Interviewer: The target is dTTP/UTP pyrophosphatase from Pseudomonadota: MQAEDLKLILASTSPRRRELLGRFGLPFEVLGVEVEEVPRCGEAAEDYVRRVASDKSARGQSMAPSDAAVLAADTEVVLDGQIFGKPQGAEHAREMLGRLSGRTHEVLSAVSLRRGDCHWQALSVSRVRFRDLGLEEIDAYWASGEPADKAGAYAIQGRGELFVAELQGSFSGVMGLPLLETARLLRHLGLGTARLLAGAAP

The starting design is a 74-residue minibinder: SARALRRFLLYEAFDDIDELKDDPNASLEIRPNPDGDGITLILTRRSGRSTFISIVIVPNEDLEIVRRGLRRIR

Computed backbone of the complex, before any changes:
């Protein structure tokens, strides 16, 4: 209930996750964490994304005061069970976007919240359908710089929306922090939906 | 206190075990802790495109609280 008494930490340096969490009007601090982001042999994408989010919140919790609530997330683009990471260069981005072209892929966003001995997780699954993409527009998109640090080589909140024919799921989940699921987890800290919708405490 | 927090978590996880048993979108997993001290309860609930997981670590000294909740007294 008392938002100013809560010590909330976002274990992420992602500007998008900071902006998204900020929409709730809660005070929070940002903490950079480093964890291994490599799928294990045979690891399903759902398990991988949950593990990475969990590892980030665990690492953040180990660096935080004992009474802090630590929130972390991970987002992966998945096609045919294969995880698409960040592009390694123009040719890799061209290959990735070419494979996504004309097809529906999944975007999995996991959120992990830790406080004391408690650990709550959420997984949001969105389906994103791309229209058919031409090679020239893929190359123009890469030249814009927008895809360089994005899973799947695109940002739905930016110029990458021009590729999207249909979205089923969470727009904010595709961006990197699913707000509906995050709000549900924050209820465990005593923050009800009405408070989060209002966006500020007096 | 740790006891109050554990009761809160158990209440949320097992508020209604009978409704949980009838819900095809919910499951409860019980697993031994890696260090041999107690169990971990994992409640999974699916809701639309979302999955929610609550994880409660229960050391041996608190197992009686969990056993009562899981058995549903009478």
């Amino acid at each position: 209930m008392q938002a100013e008494d809560l010590k909330l930490i976002l274990a992420s340096t992602s500007p998008r996750r900071r902006e998204l969490l900020g929409r709730f009007g809660l005070p929070f601090e940002v903490l950079g964490v480093e964890v291994e982001e490599v799928p294990r042999c045979g690891e399903a994408a759902e398990d991988y994304v949950r593990r990475v989010a969990s590892d980030k919140s665990a690492r953040g919790q180990s660096m935080a005061p004992s009474d802090a609530a630590v929130l972390a997330a991970d987002t992966e683009v998945v096609l045919d069970g294969q995880i698409f990471g960040k592009p390694q260069g123009a040719e890799h981005a061209r290959e990735m976007l070419g494979r996504l072209s004309g097809r529906t892929h999944e975007v999995l966003s996991a959120v992990s919240l830790r406080r004391g001995d408690c650990h709550w997780q959420a997984l949001s699954v969105s389906r994103v359908r791309f229209r058919d993409l031409g090679l020239e527009e893929i190359d123009a998109y890469w030249a814009s710089g927008e895809p360089a640090d994005k899973a799947g080589a695109y940002a739905i909140q930016g110029r990458g929306e021009l590729f999207v024919a249909e979205l089923q799921g969470s727009f904010s989940g595709v961006m990197g922090l699913p707000l509906l699921e995050t709000a549900r987890l924050l209820r465990h800290l005593g923050l009800g939906t009405a408070r989060l919708l209002a966006g500020a405490a007096p | 206190s740790a006891r109050a927090l554990r009761r809160f978590l158990l209440y949320e996880a097992f508020d209604d075990i009978d409704e949980l048993k009838d819900d095809p979108n919910a499951s409860l997993e019980i697993r031994p802790n890696p260090d041999g001290d107690g169990i971990t309860l994992i409640l999974t609930r699916r809701s639309g495109r979302s999955t929610f997981i609550s994880i409660v670590i229960v050391p041996n000294e608190d197992l009686e609280i969990v056993r009562r909740g899981l058995r549903r007294i009478r």

How does it sit on the target?

Designer: Its third strand pairs with a target strand, with backbone hydrogen bonds from binder Thr51, Ile53 and Ile55 to target Leu123, Gln121 and His119. Binder Phe52 rests against target Ala122, Glu181 and Arg184, while Leu9, on the binder's first helix, meets target Cys118 and Trp120. All structures and binding effects here come from computed models of the complex, not from measurement.

Interviewer: What does L9H do on that helix?

Designer: Predicted affinity rises sharply. Histidine keeps leucine's contacts with target Cys118 and Trp120 and also reaches His188, so a flat, polar ring may suit this partly aromatic patch. Elsewhere, binder Arg49 gains contacts with target Gly169 and Ser170 and a salt bridge to Glu181. This candidate becomes the parent sequence.

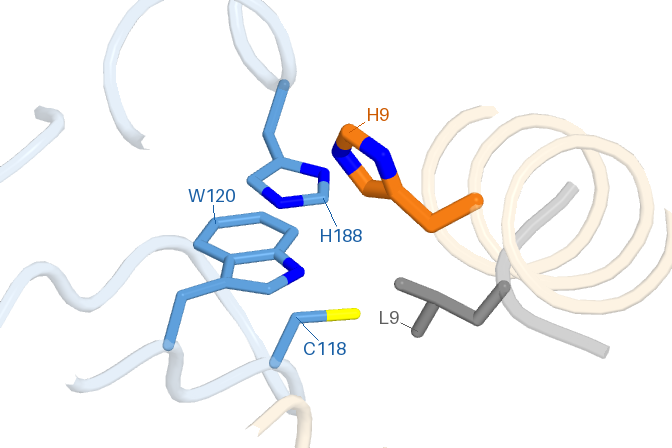
L9H with target Cys118, Trp120 and His188, showing the old side chain in gray, the new one in orange and target residues in blue. Here and below, any dashes link polar atoms that lie close in one sampled model; a bond that most other predictions lack is treated as absent in the text.

Interviewer: How about F52V/I55L, in the pairing strand?

Designer: That candidate is predicted to bind far more weakly, so the parent stays. Valine only grazes the surface around target Ala122 and Arg184 that phenylalanine covers, and binder His9 loses target His188. Leu55 keeps isoleucine's contacts with target His119. The missing ring is the likelier cause, though the two mutations are not separated.

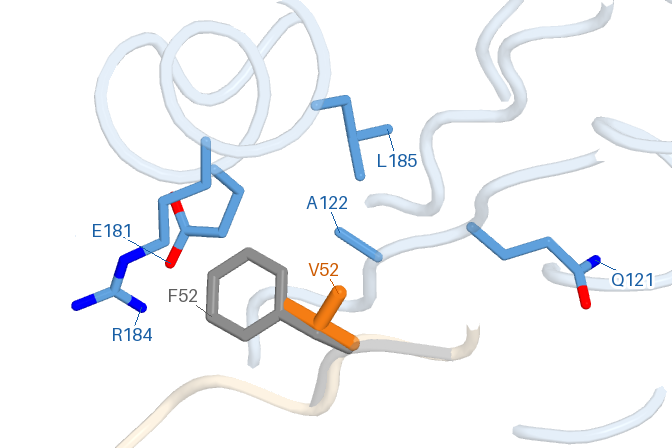
F52V beside target Ala122, Glu181, Arg184 and Leu185.

Interviewer: And F52E alone?

Designer: Predicted affinity is lower, and the mutation is dropped. Glutamate forms a salt bridge with target Arg184 but gives up packing against Ala122 and Glu181, and binder Ser50 loses its hydrogen bond to that same Glu181. A charge pair apparently cannot replace the ring's broad contact.

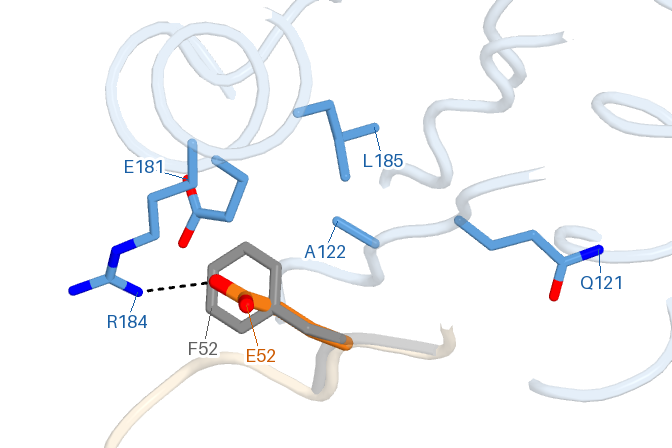
F52E with target Ala122, Glu181 and Arg184.

Interviewer: What about the opposite charge, F52K?

Designer: It is expected to hurt badly, so Phe52 stays. The complex has no reliable predicted arrangement, leaving no contacts to interpret. Lysine might be repelled by target Arg184, but the loss of a large hydrophobic face would account for valine and glutamate too.

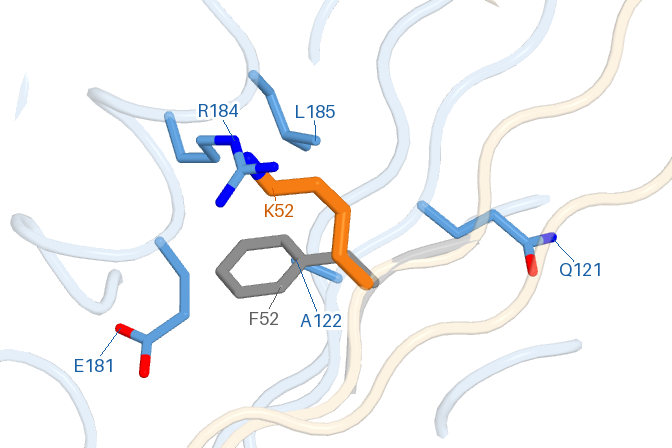
F52K laid onto the parent's pose, near target Ala122, Glu181 and Arg184.

Interviewer: What happens with R49Y, in the loop before that strand?

Designer: Predicted affinity hardly moves, and the parent is kept. Tyrosine loses arginine's salt bridge to target Glu181 but still touches Gly169 and retains the backbone hydrogen bond with Val125. The backbone may matter more here than the side chain.

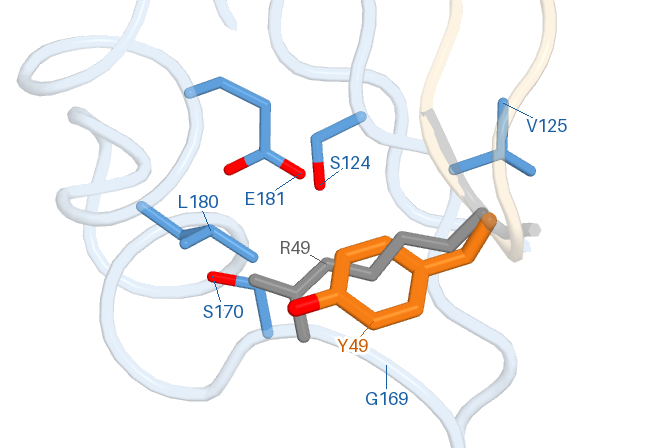
R49Y among target Val125, Gly169, Ser170 and Glu181.

Interviewer: And I57L, at the strand's far end?

Designer: It is predicted to bind about as tightly as the parent and is not adopted. Both isomers lie against target Asp117 and make the same backbone hydrogen bond with it.

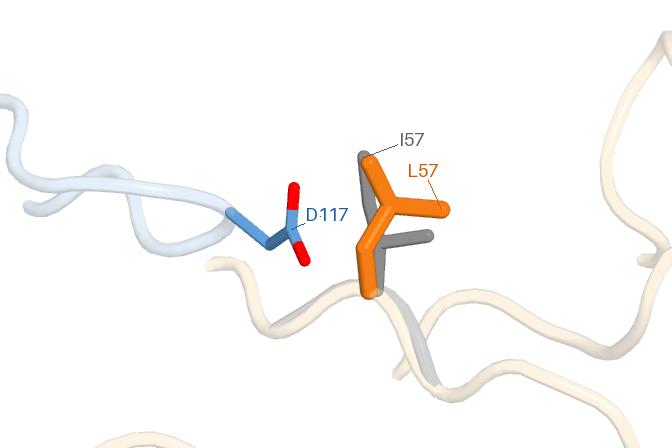
I57L next to target Asp117.

Interviewer: What does R6L/R46D do?

Designer: The pair is expected neither to help nor to hurt, so both arginines stay. On the binder's first helix, Leu6 trades a salt bridge with target Asp117 for a glancing contact. On its second strand, Asp46 loses the bridge to target Glu46. Binder Phe52 gains target Leu185. Those bridges may contribute little, as is common when water competes for the charges.

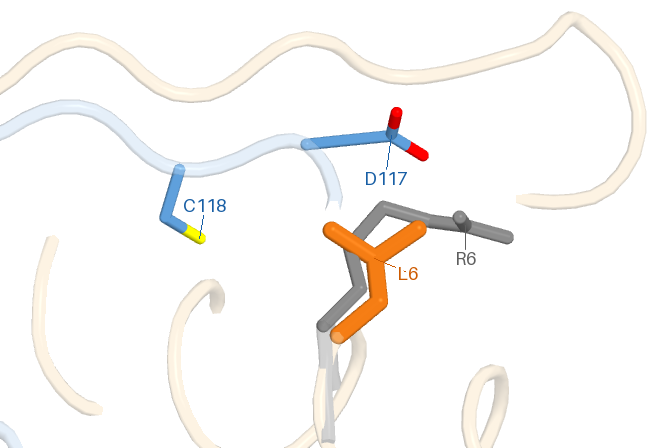
R6L near target Asp117 and Cys118.

Interviewer: How does E12N/D16E fare, further along the first helix?

Designer: This candidate is predicted to bind more tightly and becomes the parent sequence. The contacts do not explain why. Asn12 loses glutamate's hydrogen bond and packing with target His188, and Glu16 only brushes that residue, as aspartate does. Binder His9 also loses it, while binder Arg6 gains packing against target Asp117. Neither mutation can be credited alone.

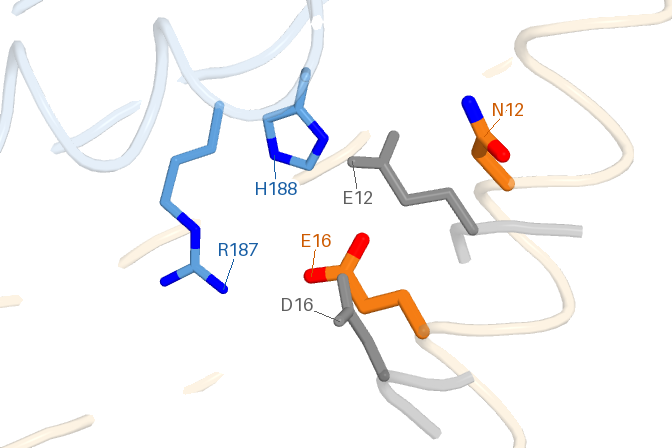
E12N/D16E with target Arg187 and His188.

Interviewer: What if H9L restores the leucine in this parent?

Designer: Predicted affinity falls steeply, so His9 stays. Leucine still meets target Cys118 and Trp120 but lacks histidine's contact with Arg115. Because His9 does not pack against target His188 in this parent, that contact cannot be its whole advantage.

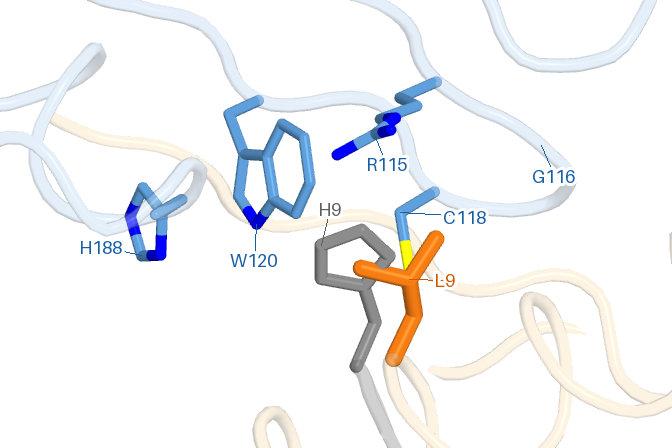
H9L amid target Arg115, Cys118, Trp120 and His188.

Interviewer: And I53T, in the middle of the pairing strand?

Designer: There is little change in predicted affinity, and the parent stands. Threonine loses isoleucine's packing against target Arg50 but holds the backbone hydrogen bond with Gln121. Both residues are beta-branched and suit strands, which may be enough here.

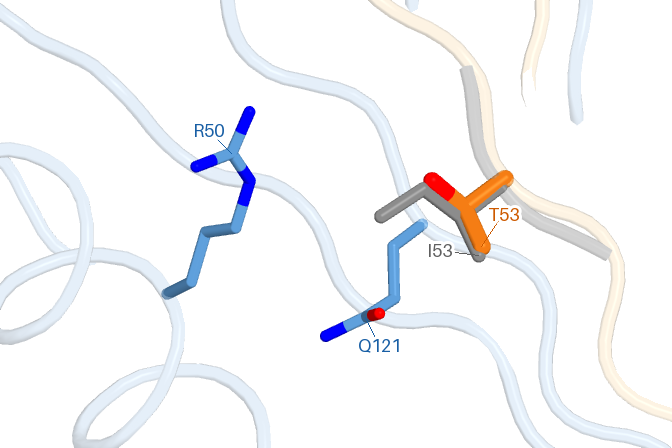
I53T beside target Arg50 and Gln121.

Interviewer: What about shortening a side chain with I57V?

Designer: Predicted affinity stays level, and valine is not carried forward. The backbone hydrogen bond with target Asp117 persists, so isoleucine's extra carbon seems to add little.

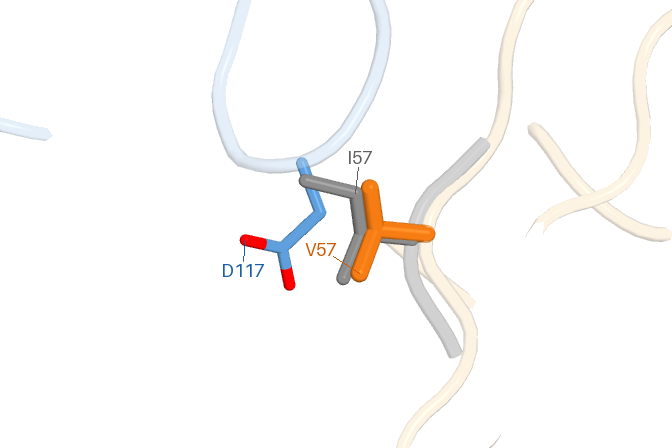
I57V alongside target Asp117.

Interviewer: What does R45M do on the second strand?

Designer: It leaves predicted binding much the same, so the parent is unchanged. Binder Arg45 sits close to another positive charge, target Arg184, which methionine only skims. Removing the like charge might seem useful, but any repulsion appears to cost little.

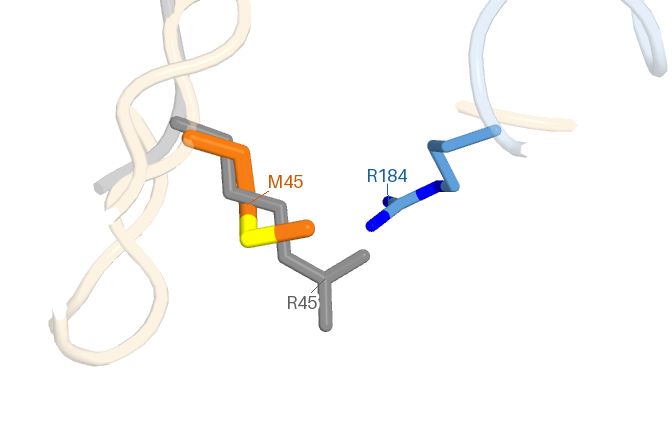
R45M near target Arg184.

Interviewer: And I57P?

Designer: Predicted affinity is much higher, making this the parent sequence. Proline has no amide hydrogen to donate, and the backbone hydrogen bond with target Asp117 disappears, but its ring settles against Asp117 and Cys118. Binder Phe8 gains target Leu189, while binder Arg6 loses its contacts with target Asp117. Since leucine and valine change little, proline's shape or rigid backbone may be what improves the fit.

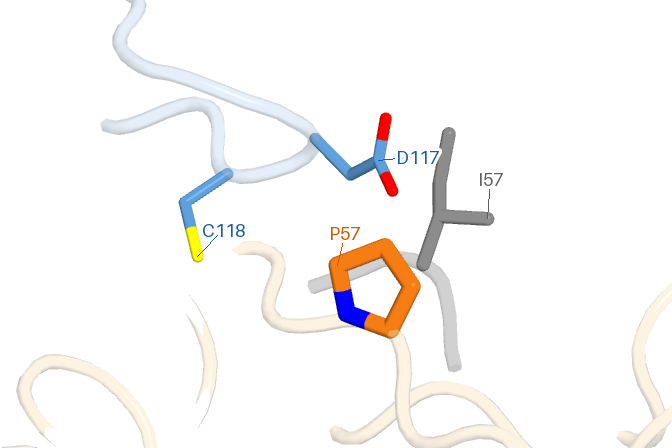
I57P with target Asp117 and Cys118.

Interviewer: How does the loop take R49S?

Designer: The candidate is expected to bind about equally well and is not kept. Serine gives up arginine's contacts with target Gly169, Ser170 and Glu181, but preserves the backbone pairing with Val125 and adds a side-chain hydrogen bond to that residue's backbone. As with tyrosine, the salt bridge looks dispensable.

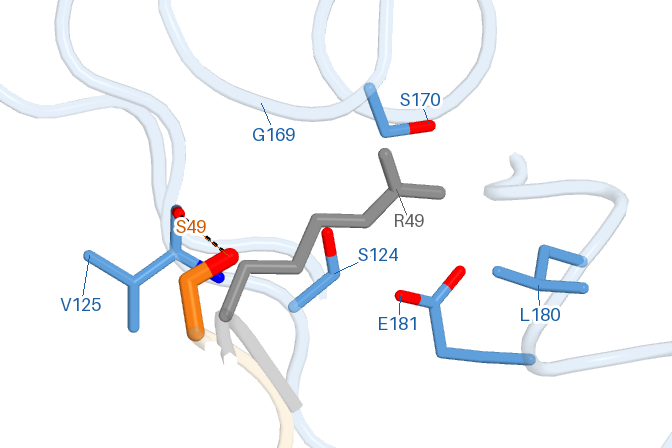
R49S among target Val125, Gly169, Ser170 and Glu181.

Interviewer: What about H9L/R45E?

Designer: Together they are expected to hurt, and the parent stays. Binder Glu45 forms a salt bridge with target Arg184, and binder Glu19 gains one with target Arg187. Leu9 lies against target Arg115, Cys118 and Trp120 but cannot make the hydrogen bond that histidine now offers the backbone of target His188. Given the result for H9L alone, losing histidine probably outweighs any benefit from the new bridges.

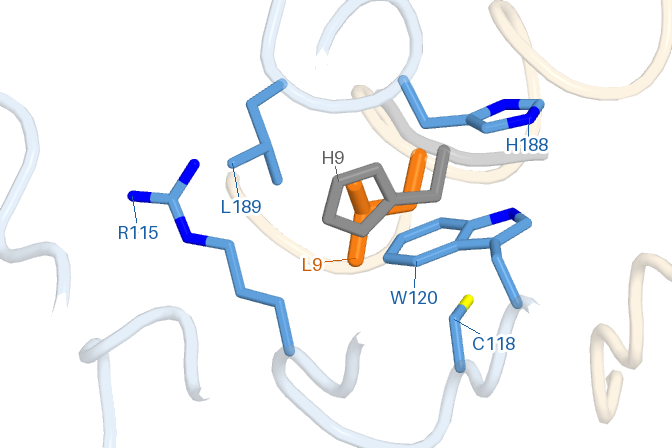
H9L beside target Arg115, Cys118, Trp120 and His188.

Interviewer: Which candidate comes out best overall?

Designer: The one carrying L9H/E12N/D16E/I57P, which has a confidently modelled interface and is predicted to bind far more tightly than the start: SARALRRFHLYNAFDEIDELKDDPNASLEIRPNPDGDGITLILTRRSGRSTFISIVPVPNEDLEIVRRGLRRIR

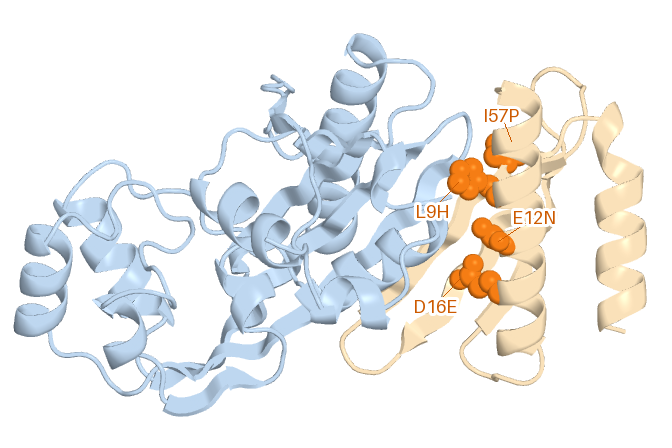
The final complex, with the target in pale blue, the binder in pale orange and the side chains changed by L9H/E12N/D16E/I57P as orange spheres.

Interviewer: So what does this target want from a binder?

Designer: The predictions favor backbone pairing from binder positions 49, 51, 53 and 55 to target Val125, Leu123, Gln121 and His119. Beside that pairing, they favor phenylalanine's broad ring at binder position 52, covering target Ala122, Glu181 and Arg184. At position 9 they prefer histidine to leucine against target Cys118 and Trp120, though no single contact explains every comparison. At position 57 they prefer proline, against target Asp117 and Cys118. Binder Asn12 and Glu16 are favored as a pair, for unclear reasons.

Binder positions 45, 49 and 53 tolerate the single mutations tried. The predictions argue against a small or charged residue at 52, against leucine at 9, and against giving up either ring for extra salt bridges.